# Side-chain swaps in an antibody Fv against nucleoid-associated protein EOP11_16535

The target is the bacterial nucleoid-associated protein EOP11_16535.

Target sequence: MRRGGGGGGGGMGNMQQLMQQAKQMQQKMEQMQAELATKTVEGAAGGGAVKAVVSGKQELISLVIAPEALEGADAEMLSDMVKGAVNEALRKSLELQNSMMGGAMGGMSLPPGLF

Starting Fv, numbered sequentially along each chain: VH: EVQLQESGPSLVKPSQTLSLTCSVTGDSITSHFWSWIRKFPGNKLEYMGYIATGGSTDYHPSLKSRISITRDTSKNQYYLQLNSVTTEDTATYYCARDGFPYWGQGTSVTVSS VL: DIVLTQSPATLSVTPGDSVSLSCRASQSIYKLLHWYQQKSHESPRLLIKYATRLESGIPSRFSGSGSGTDFTLSINSVETEDFGMYFCQQVYKNPYTFGGGTKLEIK

The predicted pose of the binder on its target:
């Protein structure tokens, strides 16, 4: 019966297996990062008076302000709508990241640095 | 001048799909967000979701599994589809323009055997 | 979901009284709030948009105030046509939820 303290040779075999797993994980993460960069999500505020589009990598792609929102709105109200729309889009971008990682990784948590 | 008119059945059986149409005149359905809202017995209003200018949708979390909002831009119409209805879906259904609101007249839907 | 709490649930008044209806949000919605009136068998009627902006065609006895989480609809000198239900709606974050309503009724 093997004692657990003498695993030097098993460590070499386990090392190769761990390196293969790490390479496969790295390849999956690179693919997911590339896919996230091509995907977009939308947020809105004021019932669509302002709409923001953000990538899966949380980059603001576009911001659309309805012409009616410019009529009679002051700068503070418009800024509040923009914050609402952008923050919603950013939240959805995070949900997209989590959904893709969950599906691809069998429910594993996102590793640090995928953001 | 913007007018919205709901149409569809007033009675739907449990487990069936509720399908409603909103016909819009005086505005293009690609120029604003368009929503479905329902009012339950007891005067509670629920915002169900919207279809955006580009055609994307966003739904109330409690309805996501059984709601669909679609549109036909050539007819200037948008649609509600609510699957697997129960008696708790009995309500007056409104279509509405978001942002700068206009409401339809509402259509009463009863879900009953 | 952002919860809007309206108070009081019922407000009984005599025509000519001035009243205030409250709407409180569970988190800041800035000024992104609408007020509606709904009478029996009618669709909601927009009164105030974006907390303070009176909708065209609405009598000037209606006014709105507030920002953040606390909002007020004021009716100066209530008229008989004003009795009915009043709802607030937040338009900051989907789902654009409604308050539970305040019933304004004749005393």

All structures and outcomes described here are computational predictions of the binding interface, not measurements.

Trial 1. Light-chain Tyr50Met replaces a CDR-L2 ring that hydrogen-bonds to the target's Gly46 backbone and rests against its Met77 and Met81. The swap is predicted to be deleterious relative to the starting design. Methionine retains only the Met77 contact, and its lack of a hydroxyl probably contributes to the loss.

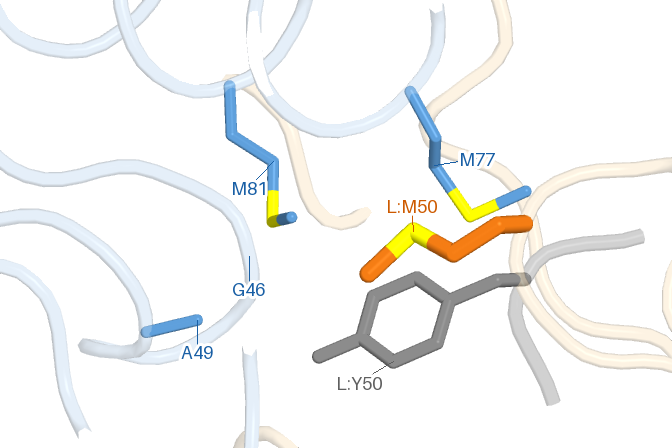
Light-chain Tyr50Met near target Gly46, Met77 and Met81, with the old side chain gray, the new one orange and target residues blue. The close-ups each come from a single predicted structure, whose polar contacts are dashed; a bond that most other predictions lack is treated as absent in the text.

Trial 2. Light-chain Tyr50Arg + Tyr92Phe + Tyr96Glu changes the same tyrosine and two in CDR-L3, which touch target Gly84 and Gly47, respectively. The combination is computed to be strongly unfavorable. It yields no reliable pose, so neither the new contacts nor the responsible swap can be identified.

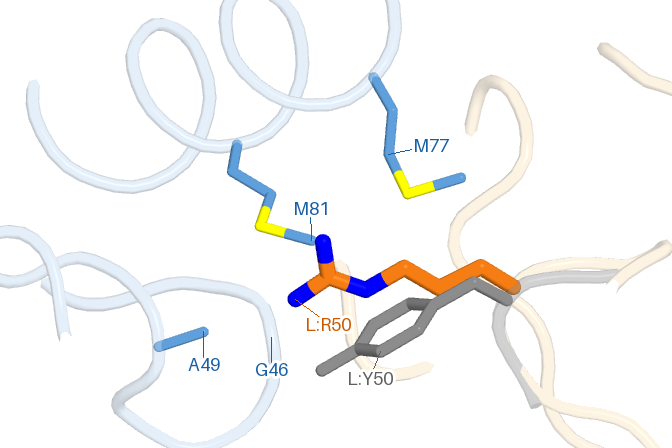
Light-chain Tyr50Arg, overlaid on the earlier design's pose, near target Gly46, Met77 and Met81.

Trial 3. Heavy-chain Phe33Asp + Thr53Ser is combined with light-chain Tyr30Arg. Phe33 lies against target Ala44, Gly47, Gly48 and Lys51, Thr53 hydrogen-bonds to Lys51, and Tyr30 contacts Asp80 and Lys83. The set is predicted to be neutral and is not kept. Asp33 forms a salt bridge with Lys51 but sits near the like-charged Glu42, to which the Ser53 backbone bonds. Arg30 pairs with Glu76 and Asp80. These gains may be offset by lost packing and a broken salt bridge between heavy-chain Asp58 and target Lys92.

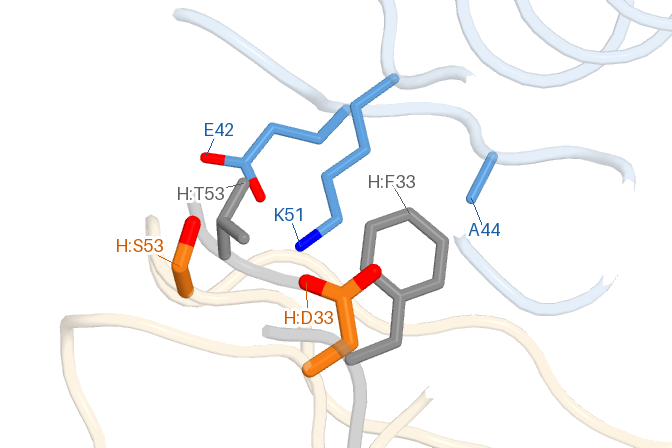
Heavy-chain Phe33Asp + Thr53Ser near target Glu42, Ala44 and Lys51, with the old binder overlaid on the new pose.

Trial 4. Light-chain Tyr50Ile again alters the ring that meets target Gly46, Met77 and Met81. This swap is computed to be unfavorable. Isoleucine only grazes target Glu68, and heavy-chain packing on Gly47 and Gly48 is lost. As with methionine, hydrophobicity alone seems unable to replace tyrosine's reach and hydrogen bond.

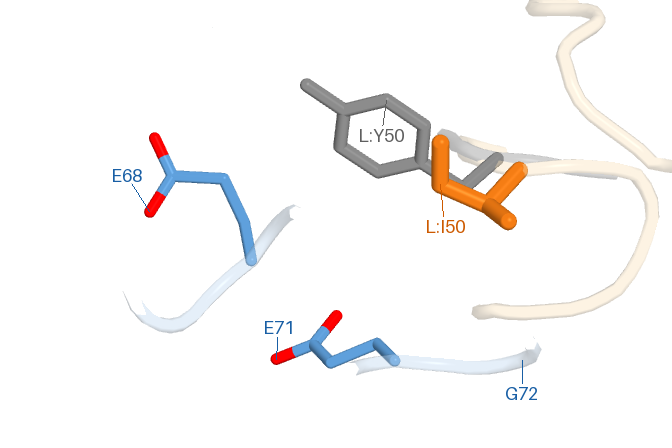
Light-chain Tyr50Ile near target Glu68, Glu71 and Gly72, with the old binder overlaid on the new pose.

Trial 5. Heavy-chain Phe33Trp + Phe100Leu is joined by light-chain Lys93Arg. Phe33 covers the target around Ala44 and Lys51, Phe100 touches Glu68 and Ala69, and Lys93 lies near the like-charged Arg91. Together the swaps are predicted to be deleterious. Trp33 contacts Glu42 through Ala44 and Lys51 but leaves Gly47 and Gly48, Leu100 retains only Glu68, and Arg93 brushes Glu88. Poorer packing is a plausible cause, though no swap is isolated.

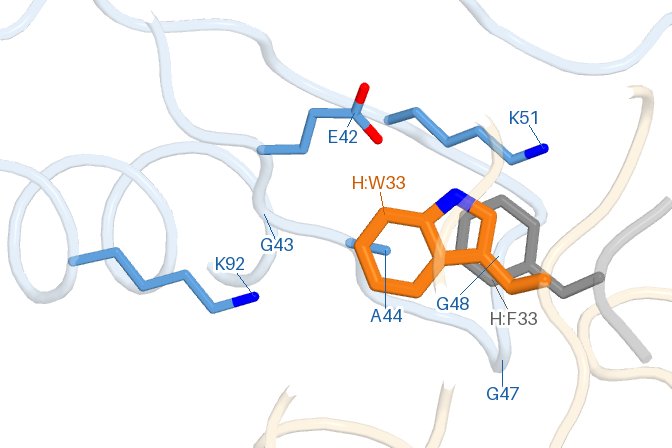
Heavy-chain Phe33Trp near target Glu42, Ala44, Gly47, Gly48 and Lys51.

Trial 6. Heavy-chain Phe33Trp alone enlarges the CDR-H1 ring lying on target Ala44, Gly47, Gly48 and Lys51. The result is computed to be unfavorable. Tryptophan gives up Gly47, while heavy-chain Phe100 loses target Ala69, suggesting that the larger ring fits this surface less well.

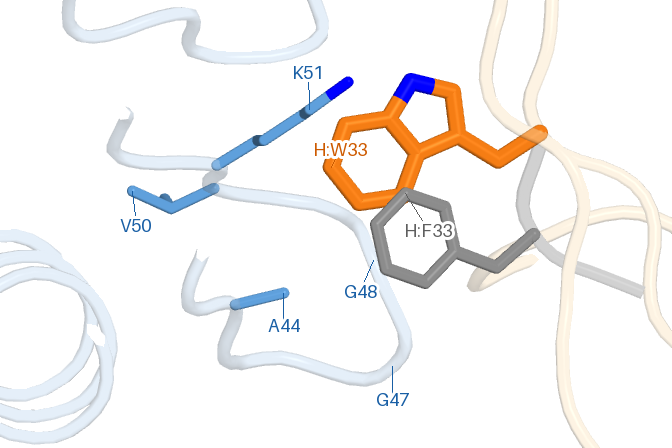
Heavy-chain Phe33Trp near target Ala44, Gly47, Gly48 and Lys51.

Trial 7. Heavy-chain Tyr50Gly removes a CDR-H2 side chain that only lightly touches target Ala44, Glu88 and Lys92. Its removal is predicted to be deleterious. Glycine makes no stable contact, the pose shifts, and heavy-chain Phe33 leaves target Ala44 and Lys51. The tyrosine may therefore help position its neighbors.

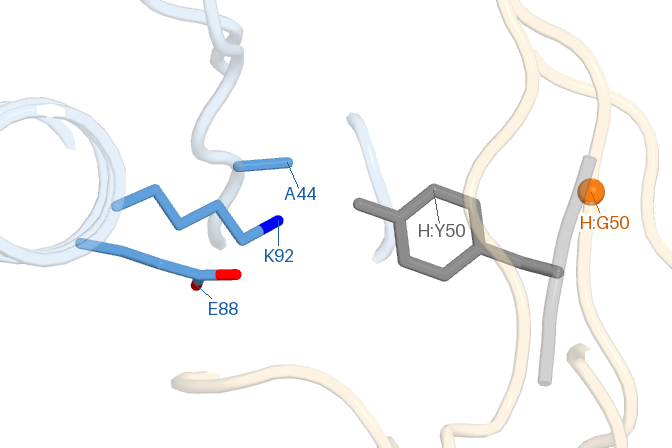
Heavy-chain Tyr50Gly near target Ala44, Glu88 and Lys92.

Trial 8. Heavy-chain Gly99Arg is combined with light-chain Tyr30Arg + Lys93Glu. Gly99, in CDR-H3, makes a backbone hydrogen bond with target Gly47, Tyr30 contacts Asp80 and Lys83, and Lys93 sits near Arg91. The combination is computed to be favorable and becomes the running best. In a shifted pose, Arg99 keeps the backbone bond, lies along Gly48 and Ala49, and forms a salt bridge with Glu68. Arg30 pairs with Glu76 and Asp80, while Glu93 has no steady contact. Better charge matching is the likely explanation, but the credit cannot be divided.

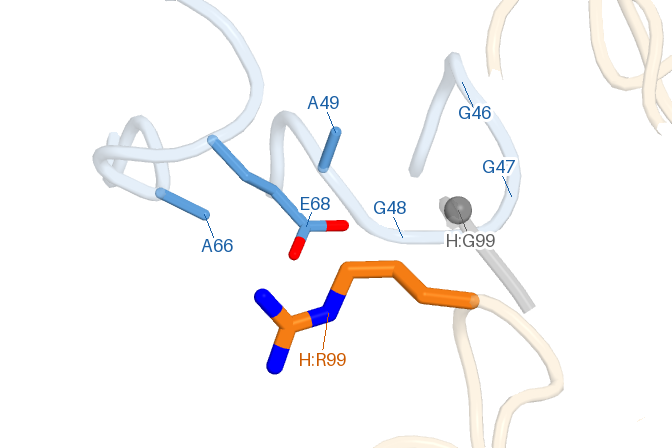
Heavy-chain Gly99Arg near target Gly47, Gly48, Ala49 and Glu68.

Trial 9. Heavy-chain Thr53Ala accompanies light-chain Arg30Tyr + Tyr92Lys. In the running best, Thr53 hydrogen-bonds to target Glu42, Arg30 pairs with Glu76 and Asp80, and Tyr92 rests on Asp80. This set is predicted to be beneficial, and all three swaps are carried forward. Lys92 takes over the salt bridge to Asp80, and the restored Tyr30 lies across Glu76, Met77 and Asp80. Ala53 only skims Glu42, but heavy-chain Tyr50 and Ser56 gain hydrogen bonds to that residue. The target's acidic helix may suit a ring beside one positive charge, although no swap is tested separately here.

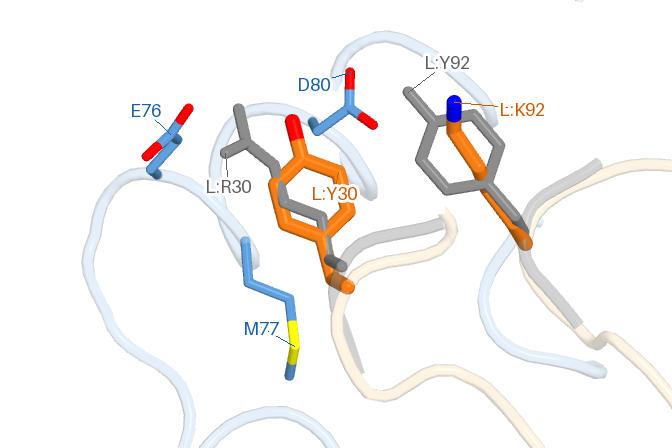
Light-chain Arg30Tyr + Tyr92Lys near target Glu76, Met77 and Asp80.

Trial 10. Light-chain Val91Pro changes a CDR-L3 residue that nestles against target Gly46 and Gly47 and bonds to both, backbone to backbone. The swap is computed to be strongly unfavorable. No dependable pose emerges. Proline lacks an amide hydrogen and restricts the backbone, either of which could disrupt pairing with this glycine loop.

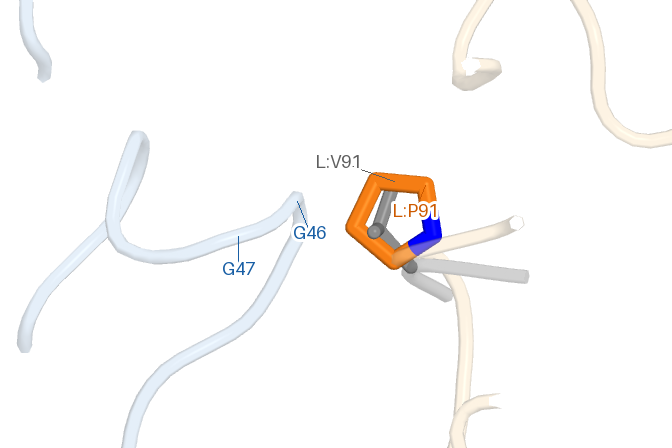
Light-chain Val91Pro near target Gly46 and Gly47.

Trial 11. Heavy-chain Tyr50His is combined with light-chain Leu32Ile + Tyr96Trp. Tyr50 now hydrogen-bonds to target Glu88, Lys92 and the Glu42 backbone, Leu32 contacts Met77 and Met81, and Tyr96 rests on Gly47. The prediction for this set is strongly deleterious. Ile32 keeps both methionines and Trp96 extends onto Ala44 and Ala45, but His50 has no stable contact, and heavy-chain Ser56 loses its bonds to target Glu42 and Lys92. Loss of this CDR-H2 network is a plausible cause, though the other swaps may contribute.

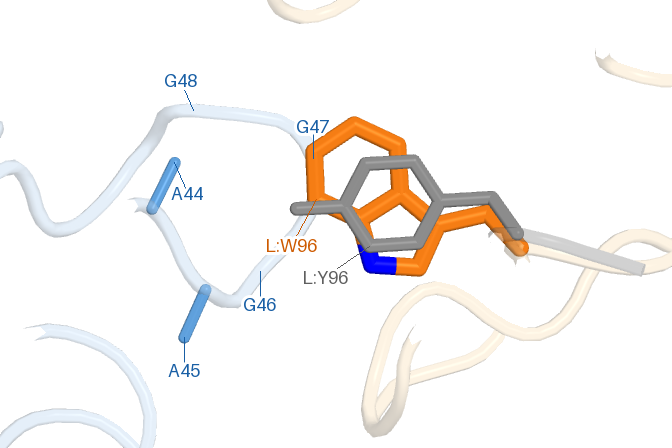
Light-chain Tyr96Trp near target Ala44, Ala45 and Gly47.

Trial 12. Heavy-chain Gly54Arg adds a side chain to a CDR-H2 residue whose backbone bonds to target Glu42. The addition is computed to be unfavorable. Arginine keeps that bond and touches Glu42 and Val53 without forming a salt bridge, while heavy-chain Tyr50 loses its bond to the Glu42 backbone. The contacts do not clearly explain the result, but the loop may need glycine's flexibility.

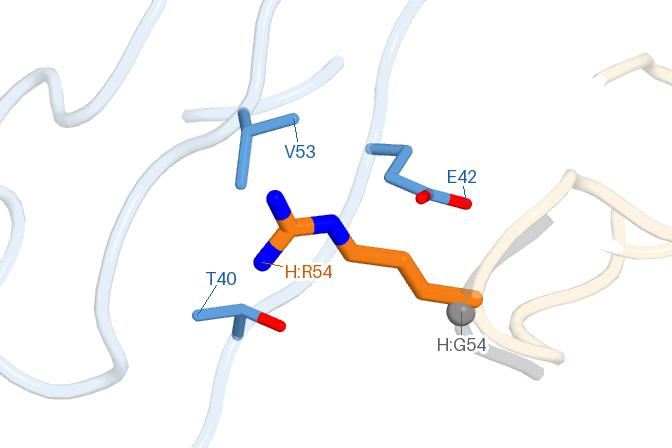
Heavy-chain Gly54Arg near target Thr40, Glu42 and Val53.

Trial 13. Heavy-chain Phe33Glu replaces the ring now covering target Glu42, Gly43, Ala44 and Lys51. It is predicted to be strongly deleterious. The pose changes, and glutamate makes only a glancing contact with Ala44. It probably gives up the ring's packing without recovering the Lys51 salt bridge that aspartate forms, in a different background, in trial 3.

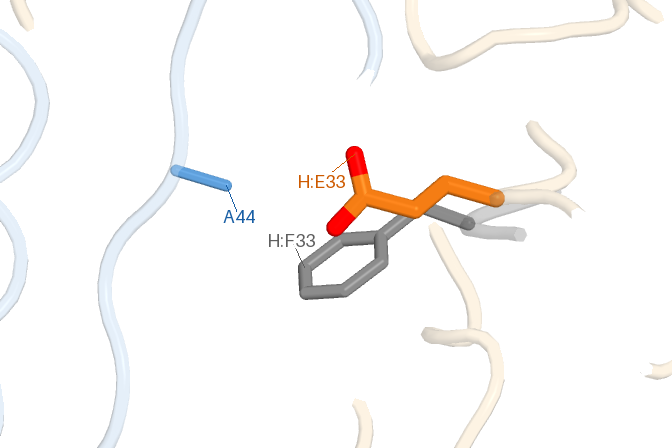
Heavy-chain Phe33Glu near target Ala44, with the old binder overlaid on the new pose.

Trial 14. Light-chain Asn94His alters a CDR-L3 residue that just reaches target Glu88. The swap is computed to be favorable and enters the running best. Histidine packs against Ala44 and Glu88 and hydrogen-bonds to both, to Ala44 through its backbone. Light-chain Lys92 gains a backbone bond with target Gly46, although heavy-chain Arg99 loses its bond with Gly47. The polar ring appears well sized to bridge the target's strand and helix.

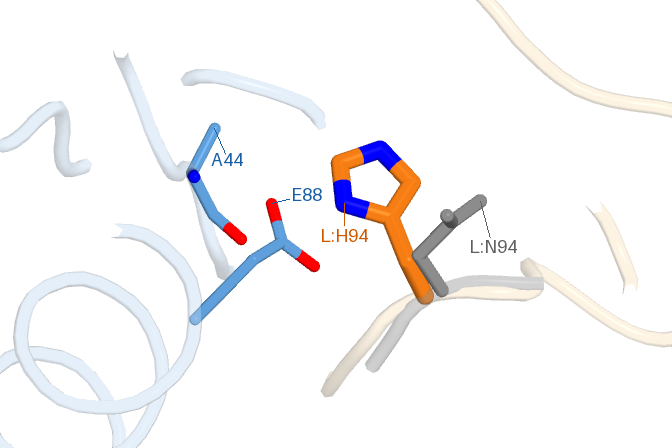
Light-chain Asn94His near target Ala44 and Glu88.

Trial 15. Light-chain Tyr30Arg, now alone, replaces a CDR-L1 ring that lies across target Glu76, Met77 and Asp80 and hydrogen-bonds to Asp80. In this background it is predicted to be deleterious. Arginine forms salt bridges with both acids, but light-chain Lys92 loses its Asp80 salt bridge and its Gly46 backbone bond. The two positive side chains probably compete for Asp80, a conflict absent in trials 3 and 8, where light-chain position 92 is tyrosine.

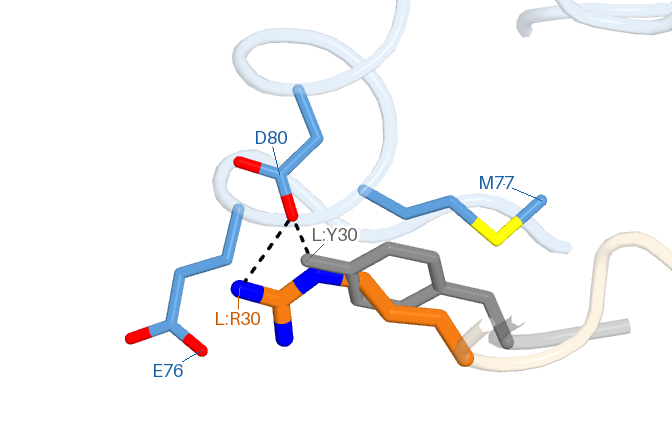
Light-chain Tyr30Arg near target Glu76, Met77 and Asp80.

The best design overall comes from trial 14 and carries heavy-chain Thr53Ala + Gly99Arg and light-chain Tyr92Lys + Lys93Glu + Asn94His. It is computed to be far more favorable than the start, and its interface is predicted with confidence.

Final Fv: VH: EVQLQESGPSLVKPSQTLSLTCSVTGDSITSHFWSWIRKFPGNKLEYMGYIAAGGSTDYHPSLKSRISITRDTSKNQYYLQLNSVTTEDTATYYCARDRFPYWGQGTSVTVSS VL: DIVLTQSPATLSVTPGDSVSLSCRASQSIYKLLHWYQQKSHESPRLLIKYATRLESGIPSRFSGSGSGTDFTLSINSVETEDFGMYFCQQVKEHPYTFGGGTKLEIK

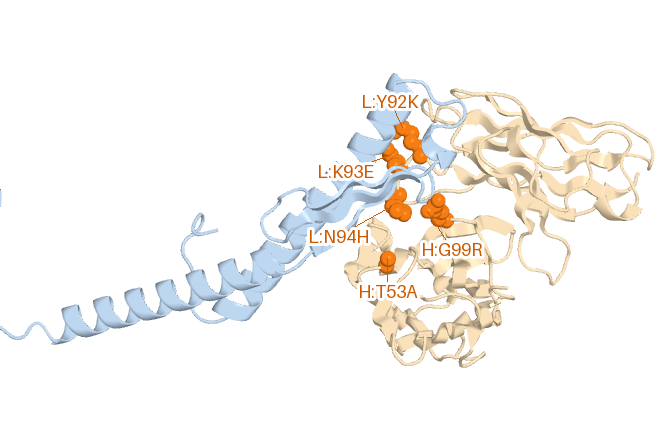
The final complex, with the target pale blue, the binder pale orange and side chains that differ from the start as orange spheres.

The predictions favor a binder that holds the target's Gly46–Gly47 loop through backbone hydrogen bonds, supplied by light-chain Val91, Lys92, Tyr50 and Tyr96. The adjoining strand suits phenylalanine at heavy-chain 33, with Gly54 and Ser56 bonding to target Glu42. Target Glu88 is best met by polar rings, heavy-chain Tyr50 and light-chain His94. Positive side chains at heavy-chain 99 and light-chain 92 match target Glu68 and Asp80, though each is tested only in combination, while light-chain Tyr30 and Leu32 cover the helix around target Met77 and Met81. The predictions argue against replacing either chain's Tyr50, placing tryptophan or glutamate at heavy-chain 33, adding arginine at heavy-chain 54, putting proline at light-chain 91, or directing a second positive charge at target Asp80.